A phenylalanine at the end of a helix sits amid a broad, largely hydrophobic surface on our target, an HTH hxlR-type domain-containing protein from Pseudonocardiaceae. Facing it is an 81-residue minibinder with three helices. Nothing here is measured in a lab: both the structures and the effect of each substitution are computed predictions.

Target sequence: MTRLSVYVGIASGEAHEQRGCHVKMGDEKSLKRMWDLQNIFKGDWVPDIFVALSSGPLRRGELLEKIRSTQVPYGWSDSETHNLHDRVMGETLKRLETAEMVVHTRDERVFPPVSLYTLSPAAEEFFAALEPVVQWAEKHGDLIERVQQRRRHGEGDE

Starting binder: QSAFDDLIEVLREMIRIMKSSDDEDAQILVEPLEEILAPMEAAKNGKDPPPPRASSKDRDVGKKAVMKLLQAAFDIVRRLQ

The two are predicted to dock like this:
């Protein structure tokens, strides 16, 4: 057994138990949710989208404009560009919708139809829980920077 | 199970994996991640988080920093898989 298999928390008899489909409604949904959530946090613009929508619903163009106008200095982002393109934002939003962190509704009662994006109740609850952590992050800014710096060196040493 | 409960479980699992690892970056992230998990568990149990104190702009910077930390943690856990 590799150390990684043990670390993931997979039961030692995983071949039997997993095939036995011990995963029911909650467990199977929970495993899929965990995978989807890990994919959500992949992407340079995910933090910007979450923060922009935390103030309320936005139309697609409004979201793009808000992110572009409130960008943090790109020392925080490894993105090659400080300009977010609509296509990249759209791809990211679709992933966030799949993970149930963003809700996309379409109002077809008007012409042209309007797309609205909001944080889901789960995403809003996540942000509400972050307030003490935001204060913590301000106190430990040097730790966060050191960890991010190690990530960049590790990726750069291909 | 709600998406919020799933997020808590993901954080718990990441911390467990990182604590058990010899990886230096993983060990550095354990305490910060536990600091993120604690208020989320409190909110799940109906306890209120403290009210915001910083300006809206400073809070936005802090929230982005926390999410970048989570991204780093996910990258490390995937590497350890």
């Amino acid at each position: 057994m590799t150390r990684l298999s043990v670390y993931v928390g997979i039961a030692s008899g995983e071949a039997h138990e997993q095939r036995g489909c011990h995963v029911k409604m909650g467990d199977e949904k929970s495993l899929k949710r965990m995978w989807d959530l890990q994919n959500i946090f992949k992407g340079d613009w995910v933090p910007d989208i979450f923060v922009a929508l935390s103030s309320g619903p936005l139309r697609r163009g409004e979201l793009l404009e808000k992110i572009r106008s409130t960008q943090v200095p790109y020392g925080w982002s490894d993105s090659e560009t400080h300009n977010l393109h609509d296509r990249v934002m759209g791809e990211t939003l679709k992933r966030l919708e799949t993970a149930e962190m963003v809700v996309h509704t379409r109002d077809e009662r008007v012409f042209p139809p309007v797309s609205l994006y909001t944080l889901s109740p789960a995403a809003e609850e996540f942000f509400a829980a972050l307030e003490p952590v935001v204060q913590w992050a301000e106190k430990h800014g040097d730790l966060i920077e050191r960890v991010q710096q190690r990530r960049r060196h590790g990726e750069g040493d291909e | 199970q709600s998406a919020f409960d799933d997020l808590i479980e993901v954080l718990r699992e990441m911390i467990r994996i990182m604590k058990s690892s010899d990886d230096e970056d993983a060990q550095i992230l354990v305490e910060p991640l536990e600091e993120i998990l604690a208020p989320m568990e409190a909110a799940k149990n109906g306890k209120d988080p403290p009210p915001p104190r910083a300006s809206s702009k400073d809070r936005d910077v802090g929230k982005k920093a926390v999410m970048k930390l989570l991204q780093a943690a996910f990258d490390i856990v995937r590497r350890l898989q």

That phenylalanine is the target's Phe41, which binder helices 1 and 3 both reach. Each design is compared with the parent sequence, the best so far, and its substitutions carry forward only if it improves on that parent.

## Design 1: L7M and E24R

For binding to the target, L7M with E24R is predicted to be neutral. In helix 1, methionine keeps leucine's contacts with target Leu37 and Phe126 and trades Phe41 for Met101, apparently an even hydrophobic exchange. In helix 2, Glu24 only grazes target Arg150, and arginine finds no lasting partner.

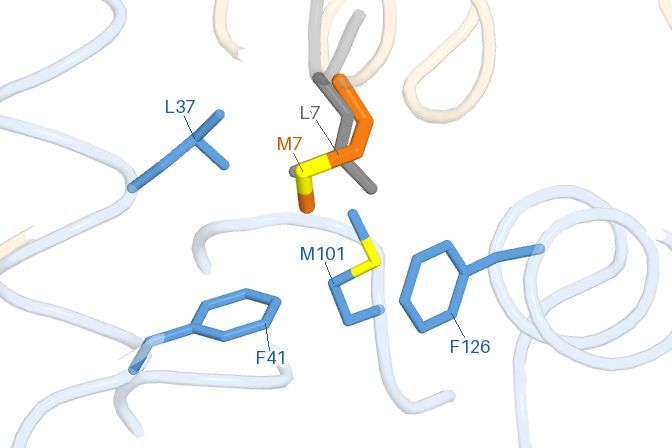
L7M, with the old side chain gray, the new one orange, and target Leu37, Phe41, Met101 and Phe126 blue. Here and below, any dashes link polar atoms that lie close in one sampled model; only those that persist from model to model count as bonds in the text.

## Design 2: L80Y

Modelling L80Y suggests poorer binding. Leu80, at the end of binder helix 3, only brushes target Leu4, yet the tyrosine variant cannot be placed reliably on the target. So faint a contact does not explain the loss.

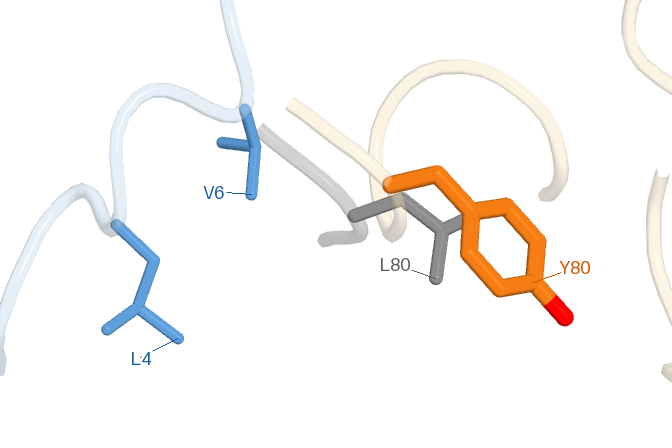
L80Y beside target Leu4 and Val6.

## Design 3: M67S and A72H

Relative to the parent sequence, M67S with A72H is expected to bind worse. In binder helix 3, Met67 nestles among target Phe41, Pro47, Phe50 and Phe127, while Ala72 skims target Val147 and Arg151. The variant's placement is uncertain. Serine may leave a hydrophobic hollow unfilled, or histidine may crowd its neighbours.

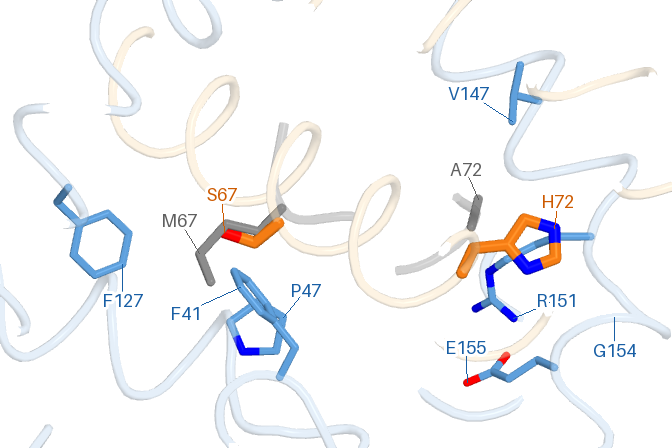
M67S and A72H with target Phe41, Pro47, Phe127, Val147 and Arg151.

## Design 4: D25F and L69K

The computed effect of D25F with L69K on binding is detrimental. Phenylalanine cannot form the salt bridge from Asp25, in binder helix 2, to target Arg150. Lysine adds charge in helix 3, where Leu69 lightly touches target Trp136. No dependable complex emerges, and either substitution could be responsible.

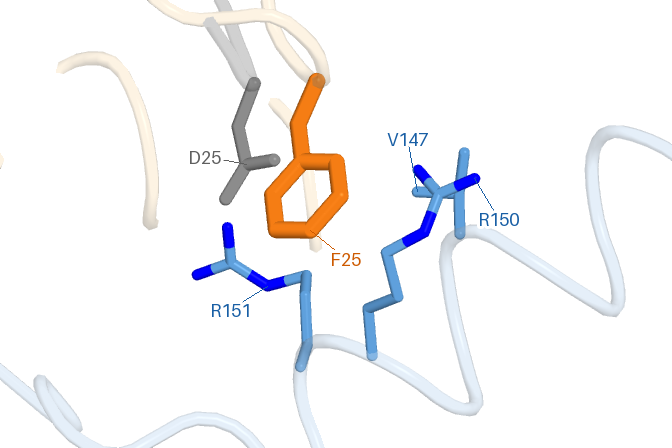
D25F near target Val147, Arg150 and Arg151.

## Design 5: I28A and M67R

Carrying I28A and M67R, the binder is greatly impaired in predicted binding. Alanine shortens the helix 2 side chain that rests on target Leu143, and arginine puts a charge where the binder's Met67 meets the target's phenylalanines. Burying that charge is plausibly costly, though the variant has no clear placement and the effects cannot be separated.

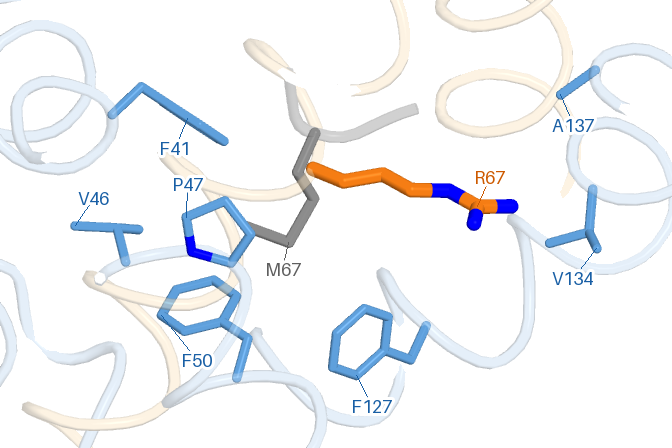
M67R, laid onto the parent's pose, among target Phe41, Pro47, Phe50 and Phe127.

## Design 6: K64H and Q81N

K64H and Q81N make a binder predicted to be equivalent to the parent sequence. In helix 3, histidine replaces lysine's salt bridge to target Asp48 with a hydrogen bond, perhaps an adequate substitute. The binder's last residue moves from target Val8 to Met25 and Trp35, without evident benefit.

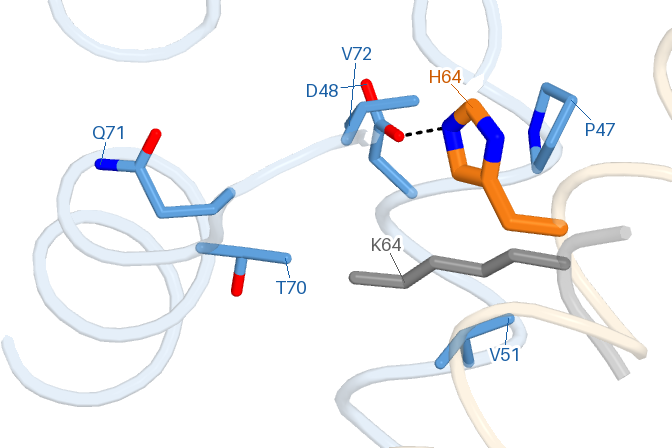
K64H with target Pro47, Asp48, Val51 and Val72.

## Design 7: L7E and A72G

For modelled binding, L7E with A72G is detrimental. Glutamate brings charge to the spot where binder Leu7 lies against target Leu37, Phe41 and Phe126, and the complex becomes uncertain. Since methionine is tolerated, this position may need a hydrophobic side chain, but glycine could also loosen helix 3.

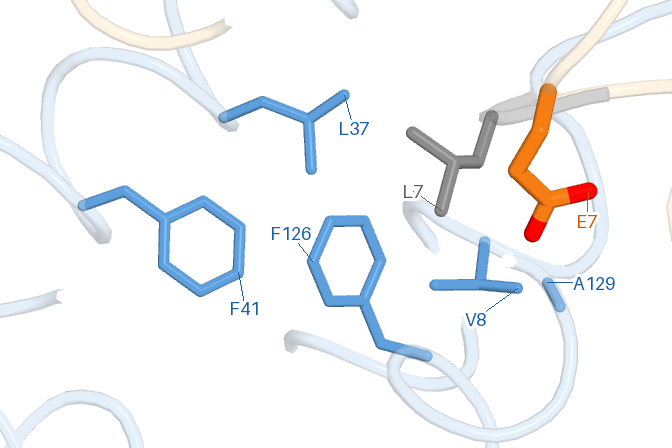
L7E near target Leu37, Phe41 and Phe126.

## Design 8: E35Q and V66G

Modelling E35Q with V66G suggests better binding. In helix 2, glutamine gives up glutamate's contact with target Trp136. In helix 3, valine presses against target Val133, whereas glycine only grazes it, along with Leu130 and Ala137.

Meanwhile, binder Lys63 gains a hydrogen bond to the backbone of target Phe127 and contacts with Leu130 and Glu131. Removing bulk may let helix 3 settle more comfortably, although neither substitution is tested alone. Both enter the parent sequence.

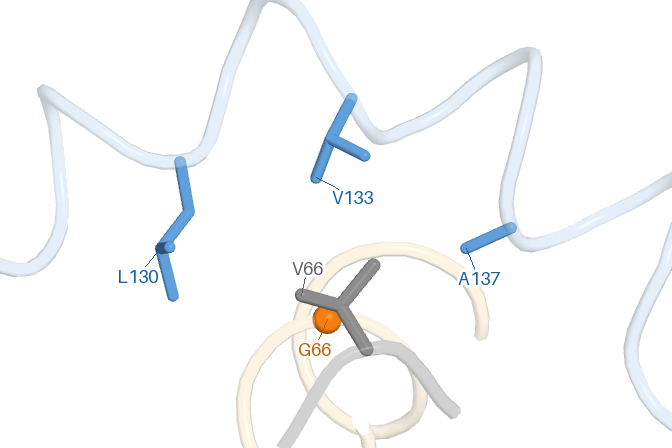
V66G opposite target Leu130, Val133 and Ala137.

## Design 9: P32V and K64A

Relative to the new parent sequence, P32V with K64A is expected to bind worse. In helix 2, valine keeps proline's contact with target Trp136 and adds Leu143. Binder Ala64 touches target Val72 but loses the salt bridge to Asp48, and the binder shifts. Lysine and histidine both offer that aspartate a polar partner, so its absence is a plausible cause.

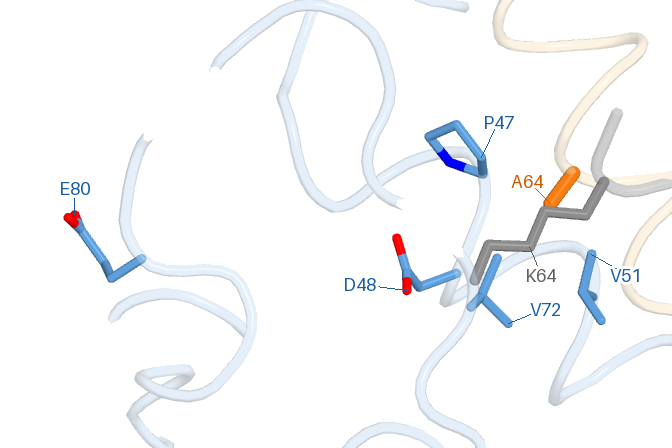
K64A with target Pro47, Asp48, Val51 and Val72.

## Design 10: I36A and L70K

The predicted effect of I36A with L70K is strongly detrimental. Ile36 in binder helix 2 rests on target Val133, and Leu70 in binder helix 3 on target Phe126. Shrinking one and charging the other probably disrupts this hydrophobic seam, and the variant finds no convincing position.

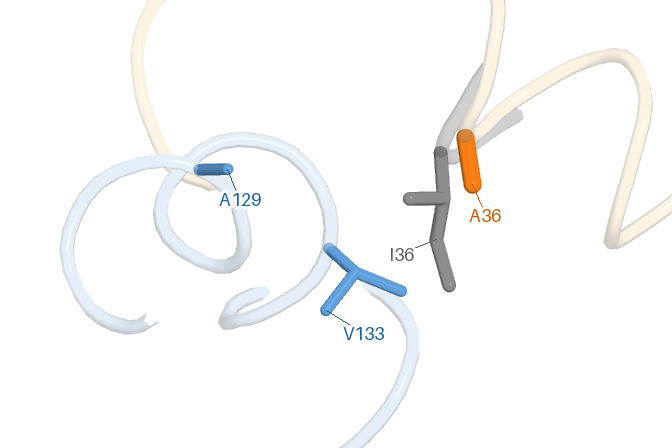
I36A, laid onto the parent's pose, beside target Ala129 and Val133.

## Design 11: E24Y and Q81W

Carrying E24Y and Q81W, the binder is essentially unchanged in computed binding. Tyrosine reaches target Arg150, where glutamate has no steady contact, and the terminal tryptophan firms up glutamine's faint contacts with target Leu31 and Trp35. The binder also shifts, taking its Leu7 off target Phe126 and its Ile28 off target Leu143, so gains and losses may cancel.

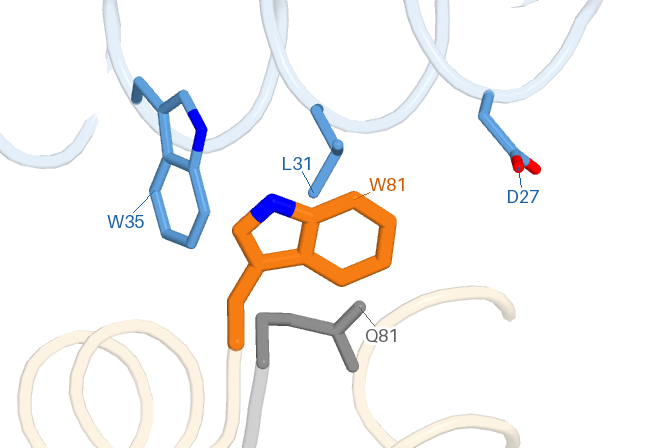
Q81W near target Asp27, Leu31 and Trp35.

## Design 12: A3G and M67Q

A3G and M67Q yield a binder predicted to match the parent sequence. In helix 1, position 3 goes from brushing target Ala122 to brushing Glu125. As the binder shifts, its Gln67 keeps methionine's contacts with target Phe41, Pro47 and Phe127 but loses Phe50, Phe126 and Leu130. Unlike serine or arginine, glutamine is both uncharged and close to methionine in length, which may be enough.

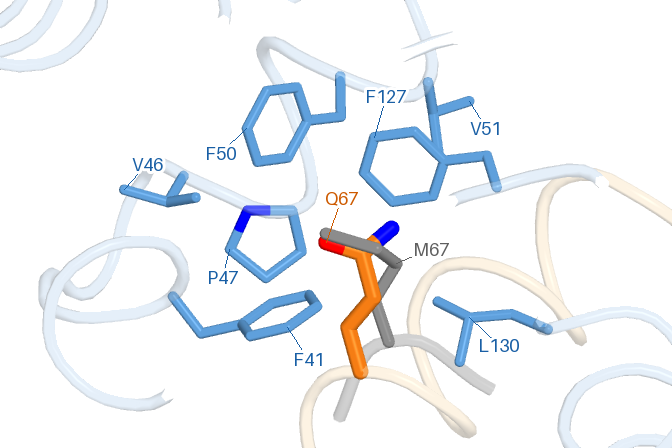
M67Q among target Phe41, Pro47, Phe50, Phe127 and Leu130.

## Design 13: E13V

For predicted binding, E13V is neutral. Glutamate and valine both lean on target Met34 from helix 1, suggesting that this contact does not depend on charge.

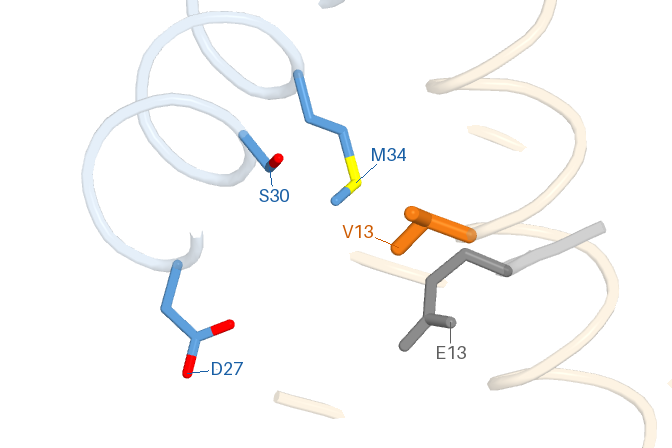
E13V beside target Asp27, Ser30 and Met34.

## Design 14: Q1F

Modelling Q1F suggests unchanged binding. Neither side chain holds a contact with the target from the binder's N-terminal loop, so the added ring seems to go unused.

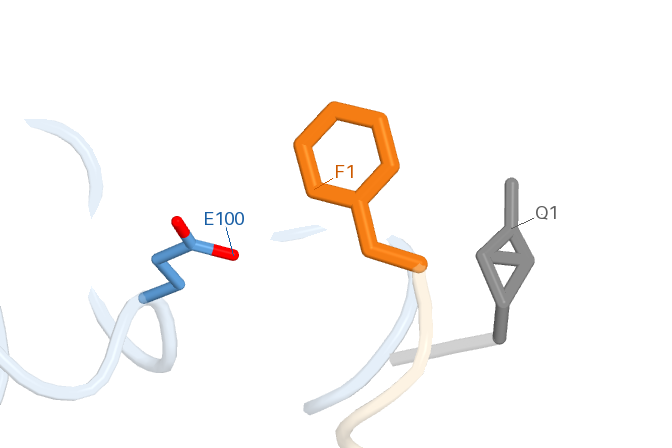
Q1F and target Glu100, with the old binder laid onto the new pose.

## Design 15: A3L

Relative to the parent sequence, A3L is expected to bind better. Near the start of helix 1, alanine hardly reaches target Ala122, while leucine sits against both Ala122 and Met101. The longer side chain probably helps by covering more nonpolar surface. A3L carries forward.

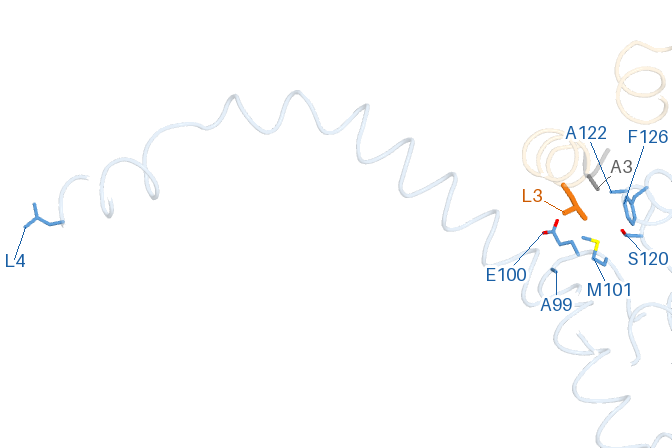
A3L with target Met101, Ala122 and Phe126.

## Design 16: L3P and K63F

The computed effect of L3P with K63F is favorable. Proline exchanges leucine's contacts for target Glu125 and Phe126. In helix 3, phenylalanine gives up lysine's salt bridge to target Glu131 and hydrogen bond to the Phe127 backbone, and lodges among target Phe50, Val51, Phe127, Leu130 and Val134.

An aromatic ring seems well suited to that hydrophobic pocket, and proline is often tolerated in a helix's first turn. The whole binder also shifts, and the credit belongs to the pair. Both are kept.

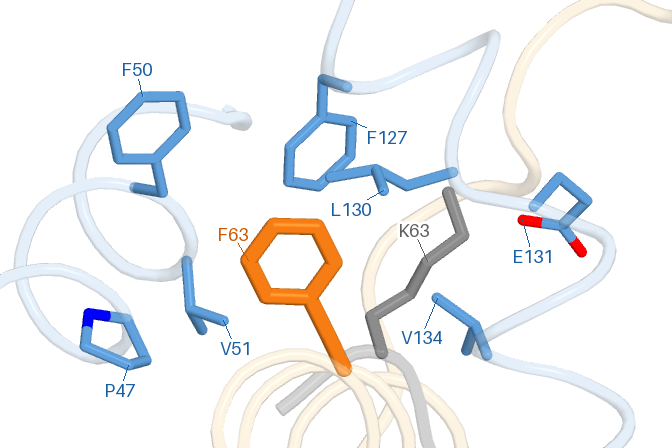
K63F among target Phe50, Val51, Phe127, Leu130, Glu131 and Val134.

## What this target wants

The best design overall is Design 16, which carries A3P, E35Q, K63F and V66G relative to the start and is predicted to bind far better than the starting binder.

Final binder: QSPFDDLIEVLREMIRIMKSSDDEDAQILVEPLEQILAPMEAAKNGKDPPPPRASSKDRDVGFKAGMKLLQAAFDIVRRLQ

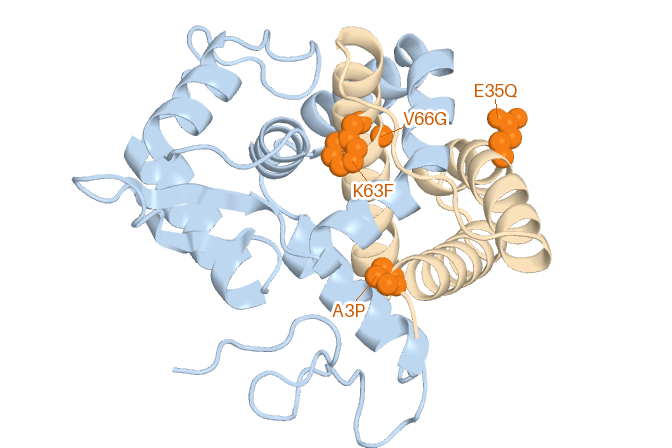
The final complex, with the target pale blue, the binder pale orange, and the substitutions A3P, E35Q, K63F and V66G as orange spheres.

The predictions favor a hydrophobic center on binder helix 3: an aromatic ring at 63 by target Phe50 and Phe127, an uncharged, methionine-sized side chain at 67 against target Phe41 and Pro47, minimal bulk at 66, and leucine at 70. On the other helices, they favor hydrophobic residues at 7 and 36, and a nonpolar side chain at 3 that reaches the target. Most of these preferences are inferred from paired substitutions.

Around that center, the favored designs keep a polar partner for target Asp48 at binder position 64 and an acid at binder position 25 for target Arg150. In the final model, binder Gln71 also hydrogen-bonds to the target backbone at Phe41 and Gly43, while binder Asp6 and Asp75 pair with target Arg33 and Arg151, respectively.

The predictions argue against charge at binder positions 7, 67 and 70, very short side chains at 36, 64 and 67, and tyrosine at 80. Adding aromatic bulk to the binder's first or last residue brings no predicted gain.